The target was Cupin, from Sphingobacterium.

Target sequence: MKTKTKNTPLSLYTALVFDKNKPLVALILETPMTKELRICLFEGVIIKDHKSPFPIVIHVQEGTMELGVEGDSFAMVKGDLICLEGGVMHNLKALENTIVRLSILKEDKLERVEQVINGN

Starting binder sequence: MSKKSFRKMLANFLRVKKELDPEVFEEAQKAIKAKGSFKEYLKALAEYAKKNGNSKLRKVAEMYLKKL

Backbone model:
Amino acid sequence: MKTKTKNTPLSLYTALVFDKNKPLVALILETPMTKELRICLFEGVIIKDHKSPFPIVIHVQEGTMELGVEGDSFAMVKGDLICLEGGVMHNLKALENTIVRLSILKEDKLERVEQVINGN
Amino acid sequence: MSKKSFRKMLANFLRVKKELDPEVFEEAQKAIKAKGSFKEYLKALAEYAKKNGNSKLRKVAEMYLKKL
């Protein structure tokens, strides 16, 4: 067998790193349908208003954050998830150190997510 | 804030509060019914959470206070 990554468990907690000044994104795994990203947000870090061209799922693996969606504000805690349609404006603010799992479609790009978090 | 936006915020707050402190969930509903302002309730909740070392609950209460 040439590769051990397929059909093998992975962890969102591997090599966890937080940066107090910016979000940190890592690609954790890919499926035929999605890319599964981890975003580590130090307390107080903000991802400013933006949109995805495709639907996304935001899942809070650890921590507590504020999610802004088209002017509405929601607290999200561990275990919370939301699906946002493509084109829906949103922003994030970590209220404590927070680990987000972000699921994006395979047609979406990790580079887009990196550009959003680096444009802070 | 529209009535719809307020209802969504309130529903989410009550759900999150139940997750963070199940024992105080019914108290939140009673306080709102008793003609207490939601804002005054959130102030009291933040102080309660601070006294009890419930940092997550305090931060959530403070977040909603900033939106009102």
């Amino acid at each position: 067998m040439k590769t051990k990554t397929k059909n093998t468990p992975l962890s969102l907690y591997t090599a966890l790193v937080f940066d107090k000044n910016k979000p940190l994104v890592a690609l954790i795994l890919e499926t035929p349908m999605t890319k599964e990203l981890r975003i580590c947000l130090f307390e107080g870090v903000i991802i400013k208003d933006h949109k995805s061209p495709f639907p996304i799922v935001i899942h809070v693996q650890e921590g507590t954050m504020e999610l802004g969606v088209e002017g509405d504000s929601f607290a999200m805690v561990k275990g919370d998830l939301i699906c946002l349609e493509g084109g829906v404006m949103h922003n994030l603010k970590a209220l404590e150190n927070t680990i987000v799992r972000l699921s994006i479609l395979k047609e979406d790009k990790l580079e887009r997510v990196e550009q959003v978090i680096n444009g802070n | 804030m529209s009535k719809k936006s307020f209802r969504k915020m309130l529903a989410n707050f009550l759900r999150v509060k139940k997750e963070l402190d199940p024992e105080v969930f019914e108290e939140a509903q009673k306080a709102i019914k008793a003609k207490g302002s939601f804002k005054e309730y959130l102030k009291a909740l933040a102080e309660y959470a601070k006294k009890n070392g419930n940092s997550k609950l305090r931060k959530v209460a403070e977040m909603y206070l900033k939106k009102l």

All structures and binding effects here were computed rather than measured, and may be mistaken.

The first mutant combined R15N, L20V and Y64R. On the binder's first helix, Arg15 had formed a salt bridge with target Asp80, and Leu20 had rested against target Val77. On its fourth helix, Tyr64 had touched target Ala75 and hydrogen-bonded to its backbone. Predicted affinity decreased sharply, so the starting design remained the reference, the best design so far. The mutant could not be placed reliably on the target. Losing a charge pair while disturbing two nonpolar contacts was a plausible cause, though the three effects could not be separated.

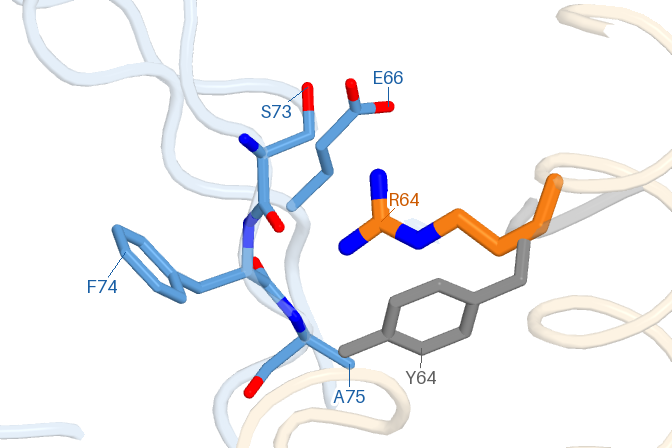
Y64R is laid onto the reference's pose near target Glu66, Ser73, Phe74 and Ala75, with the old side chain gray, the new one orange and target residues blue. In every panel, a dashed line is a polar contact in that particular model; the text follows the consensus of the predictions, so the two can differ.

K8L and K56M replaced two binder lysines: Lys8 had paired with target Asp72, and Lys56 had lain along target Glu96 in a salt bridge. This mutant ranked lower than the reference, and its binding geometry was uncertain. Leucine and methionine can mimic the hydrocarbon stem of lysine but lack its charged tip, which these acidic partners probably favored.

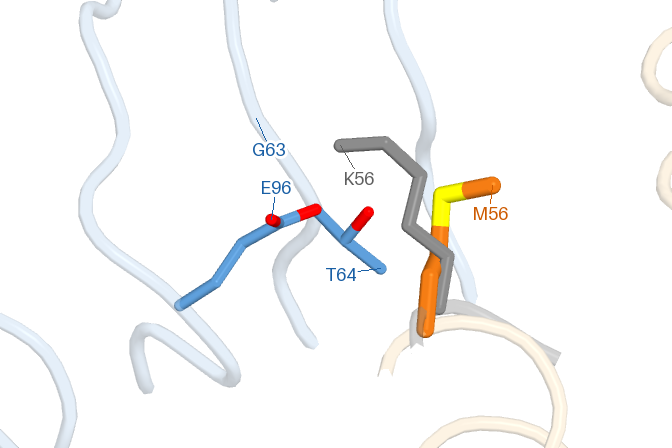
K56M is shown with target Gly63, Thr64 and Glu96.

K59M, M63F and K67H all fell on the fourth helix. Binder Lys59 had bridged to target Glu43 and met target Leu95 through packing and a backbone hydrogen bond. Binder Met63 had nestled among target Glu66, Phe74, Ala75 and Leu95, while binder Lys67 had paired with that same glutamate and touched target Ser73. The combination was computed to be unfavorable. No dependable arrangement emerged, but the removal of positive charges facing glutamates may have contributed.

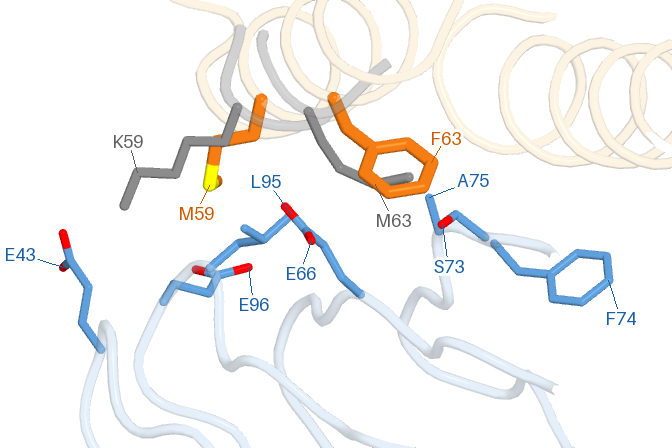
M63F and K59M appear with target residues including Glu43, Glu66, Phe74 and Leu95.

M63R alone changed the methionine lying against target Glu66, Phe74, Ala75 and Leu95. The mutant was predicted to bind far worse, and its contacts could not be assigned. Although arginine might have paired with the glutamate, the rest of this patch was nonpolar and probably a poor place to bury a charge.

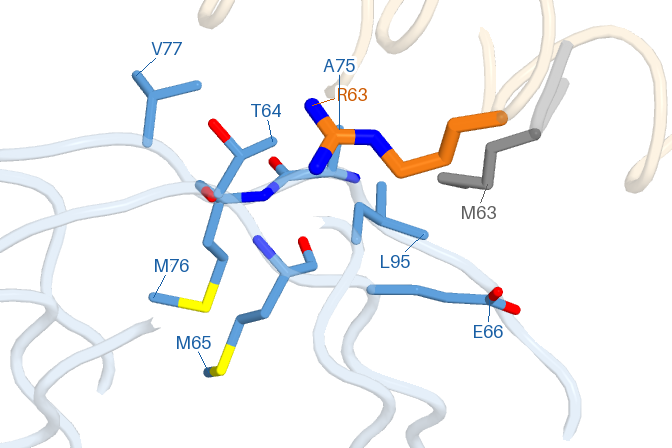
M63R is overlaid on the reference's pose beside target Thr64, Glu66, Ala75 and Leu95.

M63F, now by itself, offered the same target patch an aromatic ring in place of methionine. It was inferior by the score, with no trustworthy placement, although the loss was smaller than with arginine. Nonpolar character alone seemed insufficient: a flexible methionine may follow a surface that a rigid ring cannot.

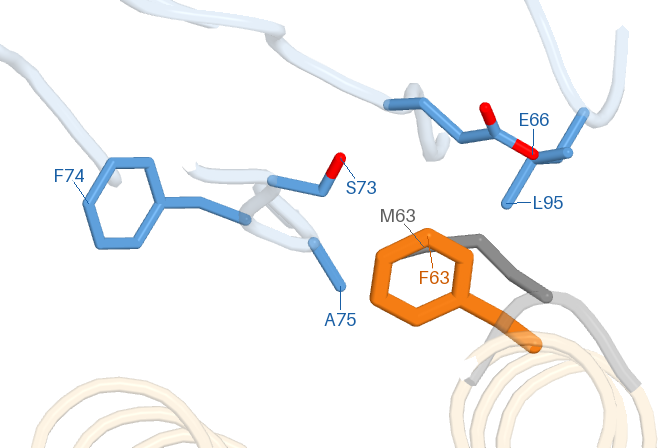
M63F is shown among target Glu66, Ser73, Phe74, Ala75 and Leu95.

R15V and E19V put valines on successive turns of the first helix, where Arg15 had paired with target Asp80 and Glu19 had only grazed target Val77. A large decrease in predicted affinity followed, and the docking became uncertain. Valine could not replace the salt bridge, and its branching near the backbone also suits helices poorly, so either effect might have mattered.

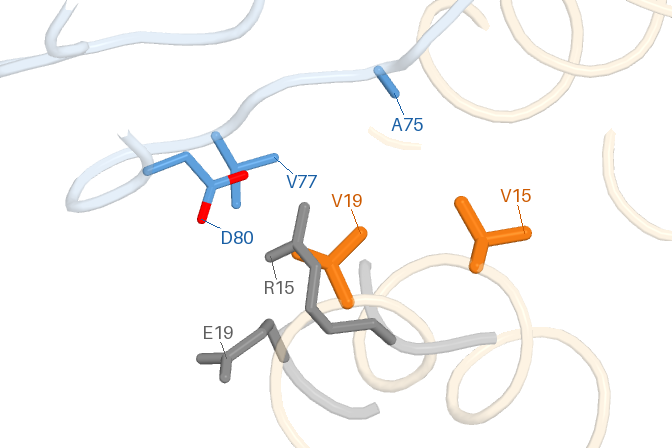
R15V and E19V are laid onto the reference's pose near target Ala75, Val77 and Asp80.

S5R and N12V altered two small polar residues of the first helix. Ser5 had hydrogen-bonded to target Asp72, while Asn12 had leaned on target Phe74 and bonded to the backbone of target Ala75. The pair ranked far lower, leaving no reliable complex to inspect. Valine's side chain cannot make that backbone bond, and arginine may have been too long for serine's place, even with an acid nearby.

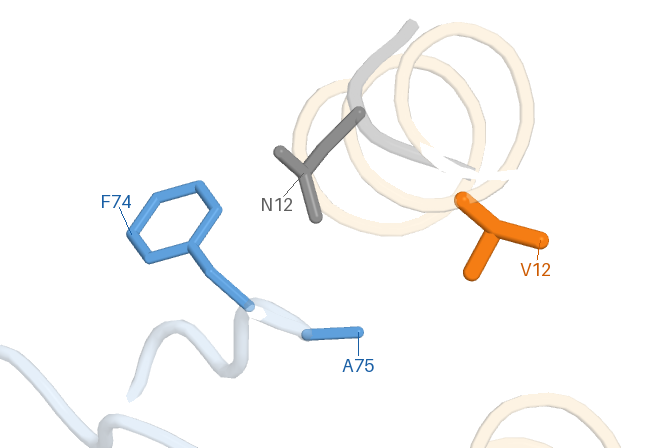
N12V is superimposed on the reference's pose beside target Phe74 and Ala75.

K17M changed a first-helix lysine that had made no lasting contact with the target. Predicted affinity increased, and this mutant became the reference. Met17 made no steady contact either. Elsewhere, binder Val60 and Met63 lost their packing on target Ala75 and Leu95, respectively, and binder Tyr64 lost its backbone hydrogen bond. The contacts did not explain the gain, though an effect on the binder's own fold was possible.

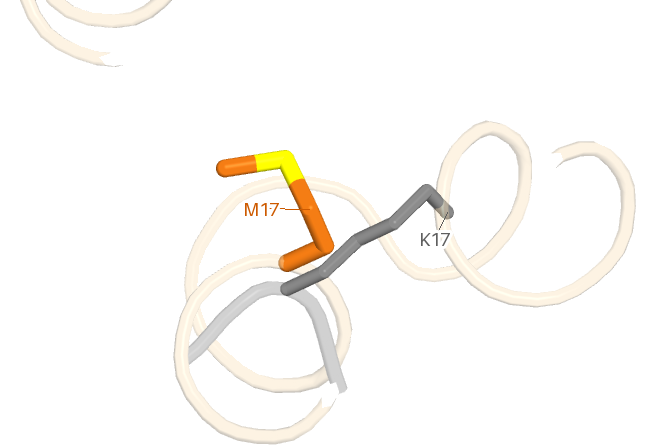
K17M is shown with no target residue close enough to draw.

K8E, R15M and K56Y replaced binder residues that had formed salt bridges with target Asp72, Asp80 and Glu96, respectively. In this reference, Lys8 had also touched target Phe74. The set was computed to be strongly unfavorable and had no well-defined binding mode. All of those charge pairs were ruled out, and a glutamate at position 8 probably added repulsion from the target's Asp72.

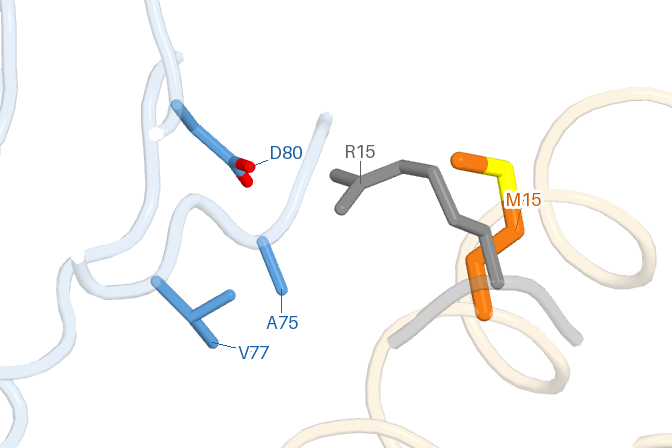
R15M is laid onto the reference's pose with target Ala75, Val77 and Asp80.

K56H changed only the binder lysine paired with target Glu96. The mutant was predicted to bind worse, and its position on the target was unresolved. Histidine is shorter and mostly uncharged at neutral pH, so this single substitution suggested that lysine's reach, charge or both mattered here.

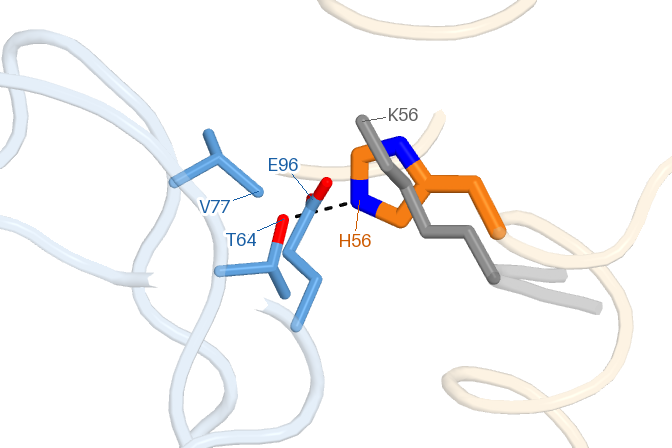
K56H appears beside target Thr64, Val77 and Glu96.

With K8Y and K56Y, tyrosines replaced binder Lys8, which had met target Asp72 and Phe74, and binder Lys56, the partner of target Glu96. The result ranked lower and gave no credible set of new contacts. Aromatic surface and hydroxyl groups apparently could not make up for the missing positive charges.

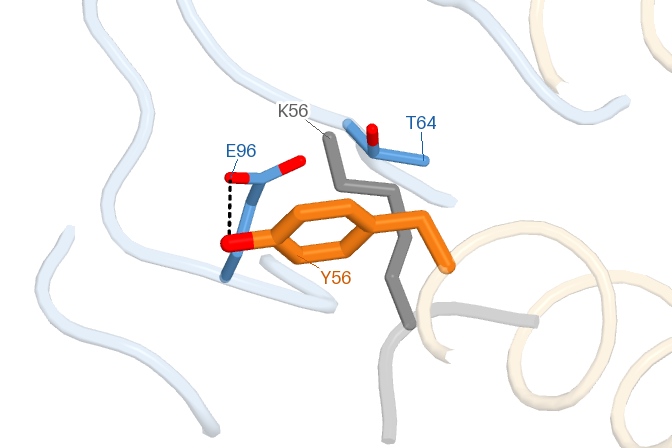
K56Y is shown with target Thr64 and Glu96.

R15L, E19D and V60E came together. Binder Arg15 had bridged to target Asp80, whereas Glu19 had just brushed target Val77, and Val60 had lightly touched target Thr64 and Leu95. By the score, this mutant was far inferior, and it could not be positioned with confidence. Losing the arginine was one possible cause, and placing a carboxylate near the target's nonpolar Leu95 was another.

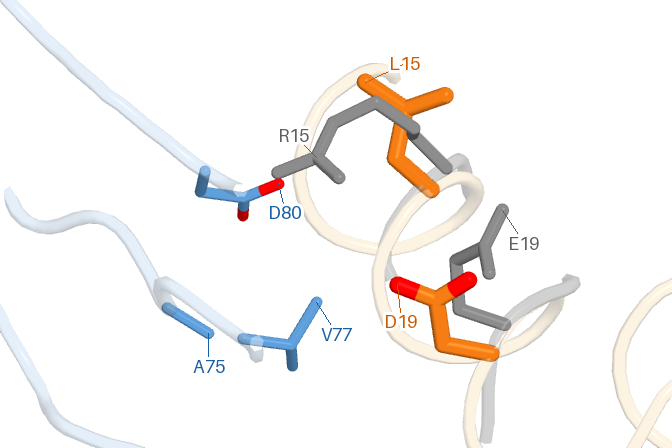
R15L and E19D are overlaid on the reference's pose near target Ala75, Val77 and Asp80.

E19Q and K59N exchanged two binder charges for neutral amides. Glu19 had made only glancing contact with target Val77, and Lys59 had formed a salt bridge with target Glu43. The mutant was predicted to bind better, and both substitutions entered the reference. Gln19 settled against target Val77 and hydrogen-bonded to the backbone of target Lys78, while binder Val16 also gained contact with that valine. Asn59 hydrogen-bonded to target Glu43 and to the backbone of target Leu95, which it also lay against. These contacts plausibly outweighed the lost salt bridge, but neither substitution could be credited alone.

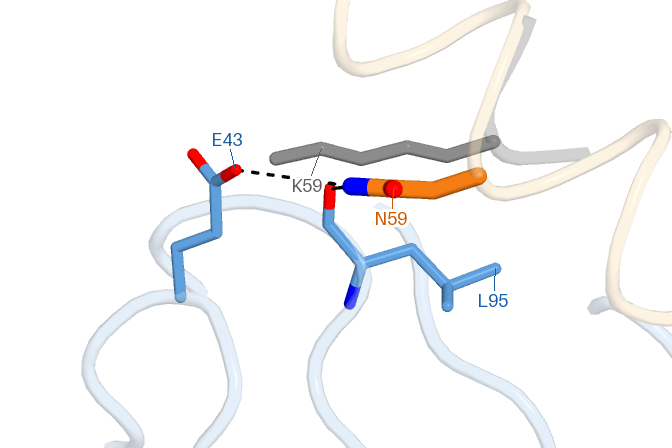
K59N is shown with target Glu43 and Leu95.

N59I and M63V introduced branched nonpolar residues on the fourth helix. Asn59 had bonded to target Glu43 and Leu95, and Met63 had covered target Glu66, Phe74 and Ala75. Predicted affinity decreased steeply. The binder shifted, bringing its Ile59 onto target Val77 and its Val63 onto target Thr64 and Leu95, while its Val16, Gln19 and Leu20 all lost hold of Val77. The new hydrophobic contacts seemed a poor trade for the hydrogen bonds and first-helix packing.

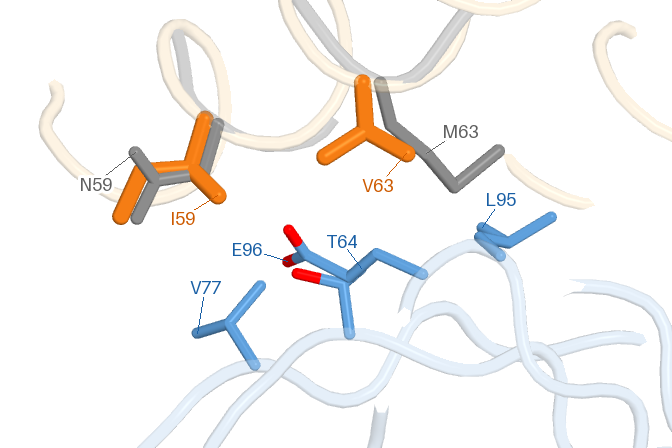
M63V and N59I are shown near target Thr64, Val77, Leu95 and Glu96, with the old binder laid onto the new pose.

Y41K changed a third-helix tyrosine with no persistent target contact, and N59K restored lysine where asparagine had bonded to target Glu43 and Leu95. This mutant ranked higher and became the reference. Lys59 regained the Glu43 salt bridge and kept the bond to the Leu95 backbone, while Lys41 had no steady partner on the target. Binder Lys8 gained packing on target Phe74, as did binder Val60 on target Ala75, and binder Tyr64 traded its packing on that alanine for a backbone hydrogen bond. The restored charge pair may have helped, although an indirect contribution from Y41K could not be excluded.

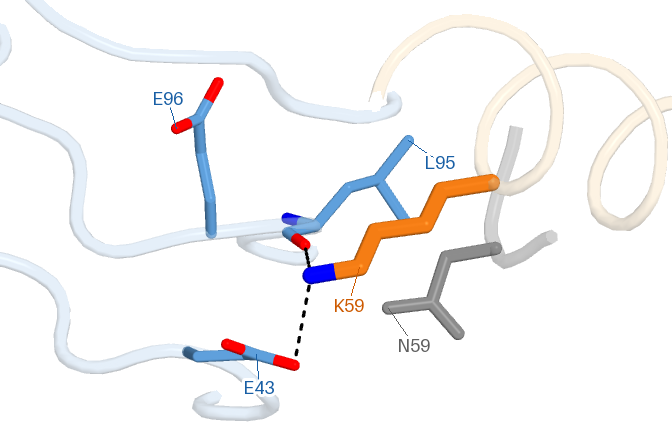
N59K appears with target Glu43, Leu95 and Glu96.

K59H then replaced the lysine that had engaged both target Glu43 and the backbone of target Leu95. The substitution was computed to be unfavorable. His59 merely skimmed Leu95 and made neither polar interaction. Since lysine and asparagine had each reached both partners, the ring's geometry was a likely problem, alongside its weaker charge.

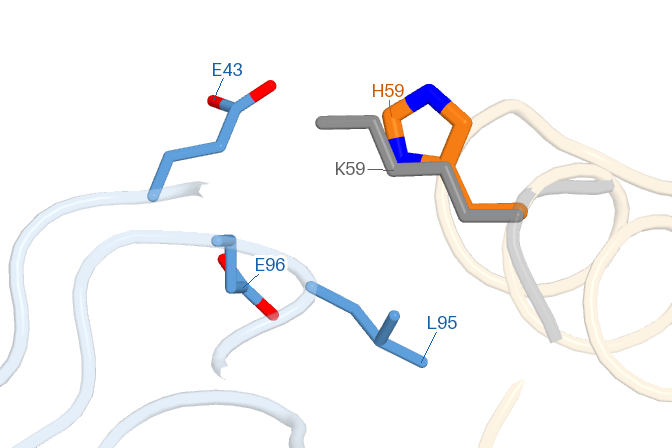
K59H is shown near target Glu43, Leu95 and Glu96.

K4S, G36K and Y64F were spread across the binder. Neither Lys4 in the first helix nor Gly36 in a loop had consistently touched the target, while Tyr64 had hydrogen-bonded to the backbone of target Ala75. Predicted affinity increased, and all three were carried forward. Ser4 and Lys36 made no steady target contacts, and Phe64, lacking the hydroxyl, only grazed target Ser73 and Ala75. The hydrogen bond was evidently dispensable in this combination, but the contacts offered no explanation for the improvement.

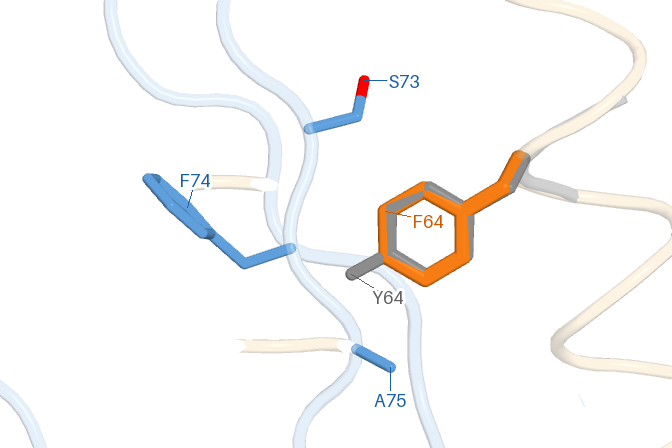
Y64F is shown beside target Ser73, Phe74 and Ala75.

Another mutant carried N12M, K59I and E62T. Binder Asn12 had contacted target Phe74 and the Ala75 backbone, Lys59 had engaged target Glu43 and Leu95, and Glu62 had had no regular target partner. It was predicted to bind much worse than the reference, with no clear bound arrangement. Methionine and isoleucine could not reproduce the polar bonds at positions 12 and 59, which probably accounted for much of the loss.

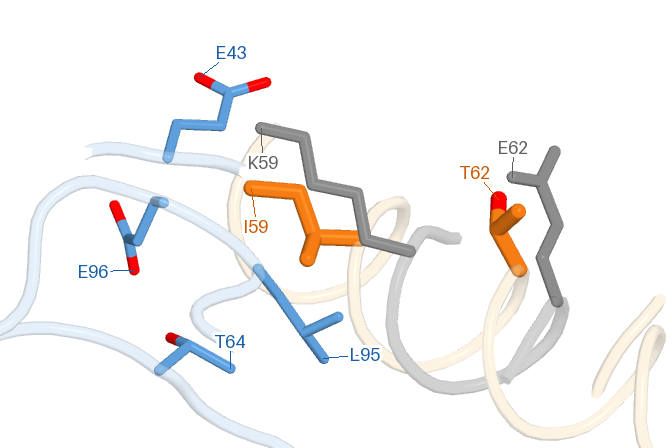
K59I and E62T appear with target Glu43, Thr64, Leu95 and Glu96.

M63F was tried in the updated reference, where Met63 had again been lying against target Glu66, Phe74, Ala75 and Leu95. The mutant ranked lower. Phe63 touched target Glu66, Ser73 and Phe74 but no longer Ala75 or Leu95, and binder Lys67 lost its salt bridge to Glu66. The ring seemed to sit toward one side of the patch and disturb a neighboring charge pair, consistent with its earlier loss in the starting design.

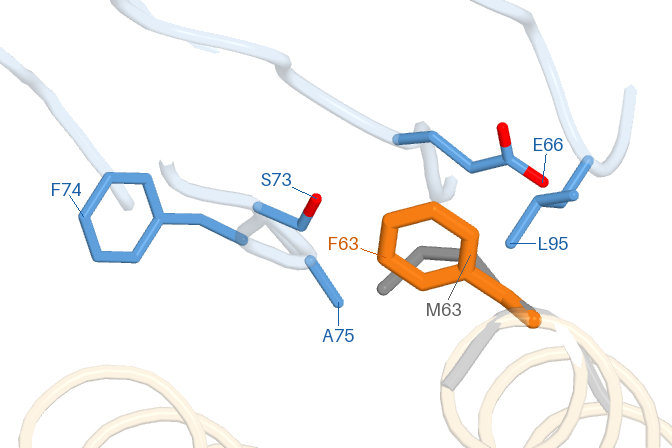
M63F is drawn with target Glu66, Ser73, Phe74, Ala75 and Leu95.

The best design overall was therefore the reference carrying K4S, K17M, E19Q, G36K, Y41K and Y64F, with position 59 back at lysine. It ranked far higher than the start, and its interface was predicted with confidence.

Final binder sequence: MSKSSFRKMLANFLRVMKQLDPEVFEEAQKAIKAKKSFKEKLKALAEYAKKNGNSKLRKVAEMFLKKL

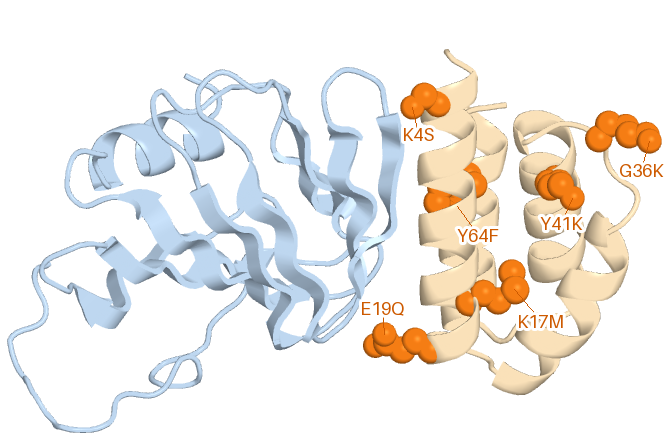
The whole final complex is shown with the target pale blue, the binder pale orange and the side chains that differ from the start as orange spheres.

Taken together, the predictions favored a binder whose first and fourth helices covered the target's nonpolar Phe74, Ala75, Val77 and Leu95 while meeting the surrounding acids with long, positive side chains. Binder Lys8, Arg15, Lys56, Lys59 and Lys67 paired with target Asp72, Asp80, Glu96, Glu43 and Glu66, respectively. Single substitutions supported lysine over histidine at 56 and 59, whereas the evidence at the other three came from combined changes.

For packing, the predictions favored flexible methionine at binder position 63, accompanied by aliphatic Val16, Leu20 and Val60. Neutral amides suited binder positions 12 and 19, where each could both pack and hydrogen-bond to the target's backbone, and the small Ser5 supplied a bond to target Asp72. The changes to avoid were arginine or phenylalanine at 63, loss of the basic residues without replacement bonds, and nonpolar side chains in place of the polar ones at 12 and 59. Positions outside the interface also deserved attention, since K17M alone raised predicted affinity without any steady contact with the target.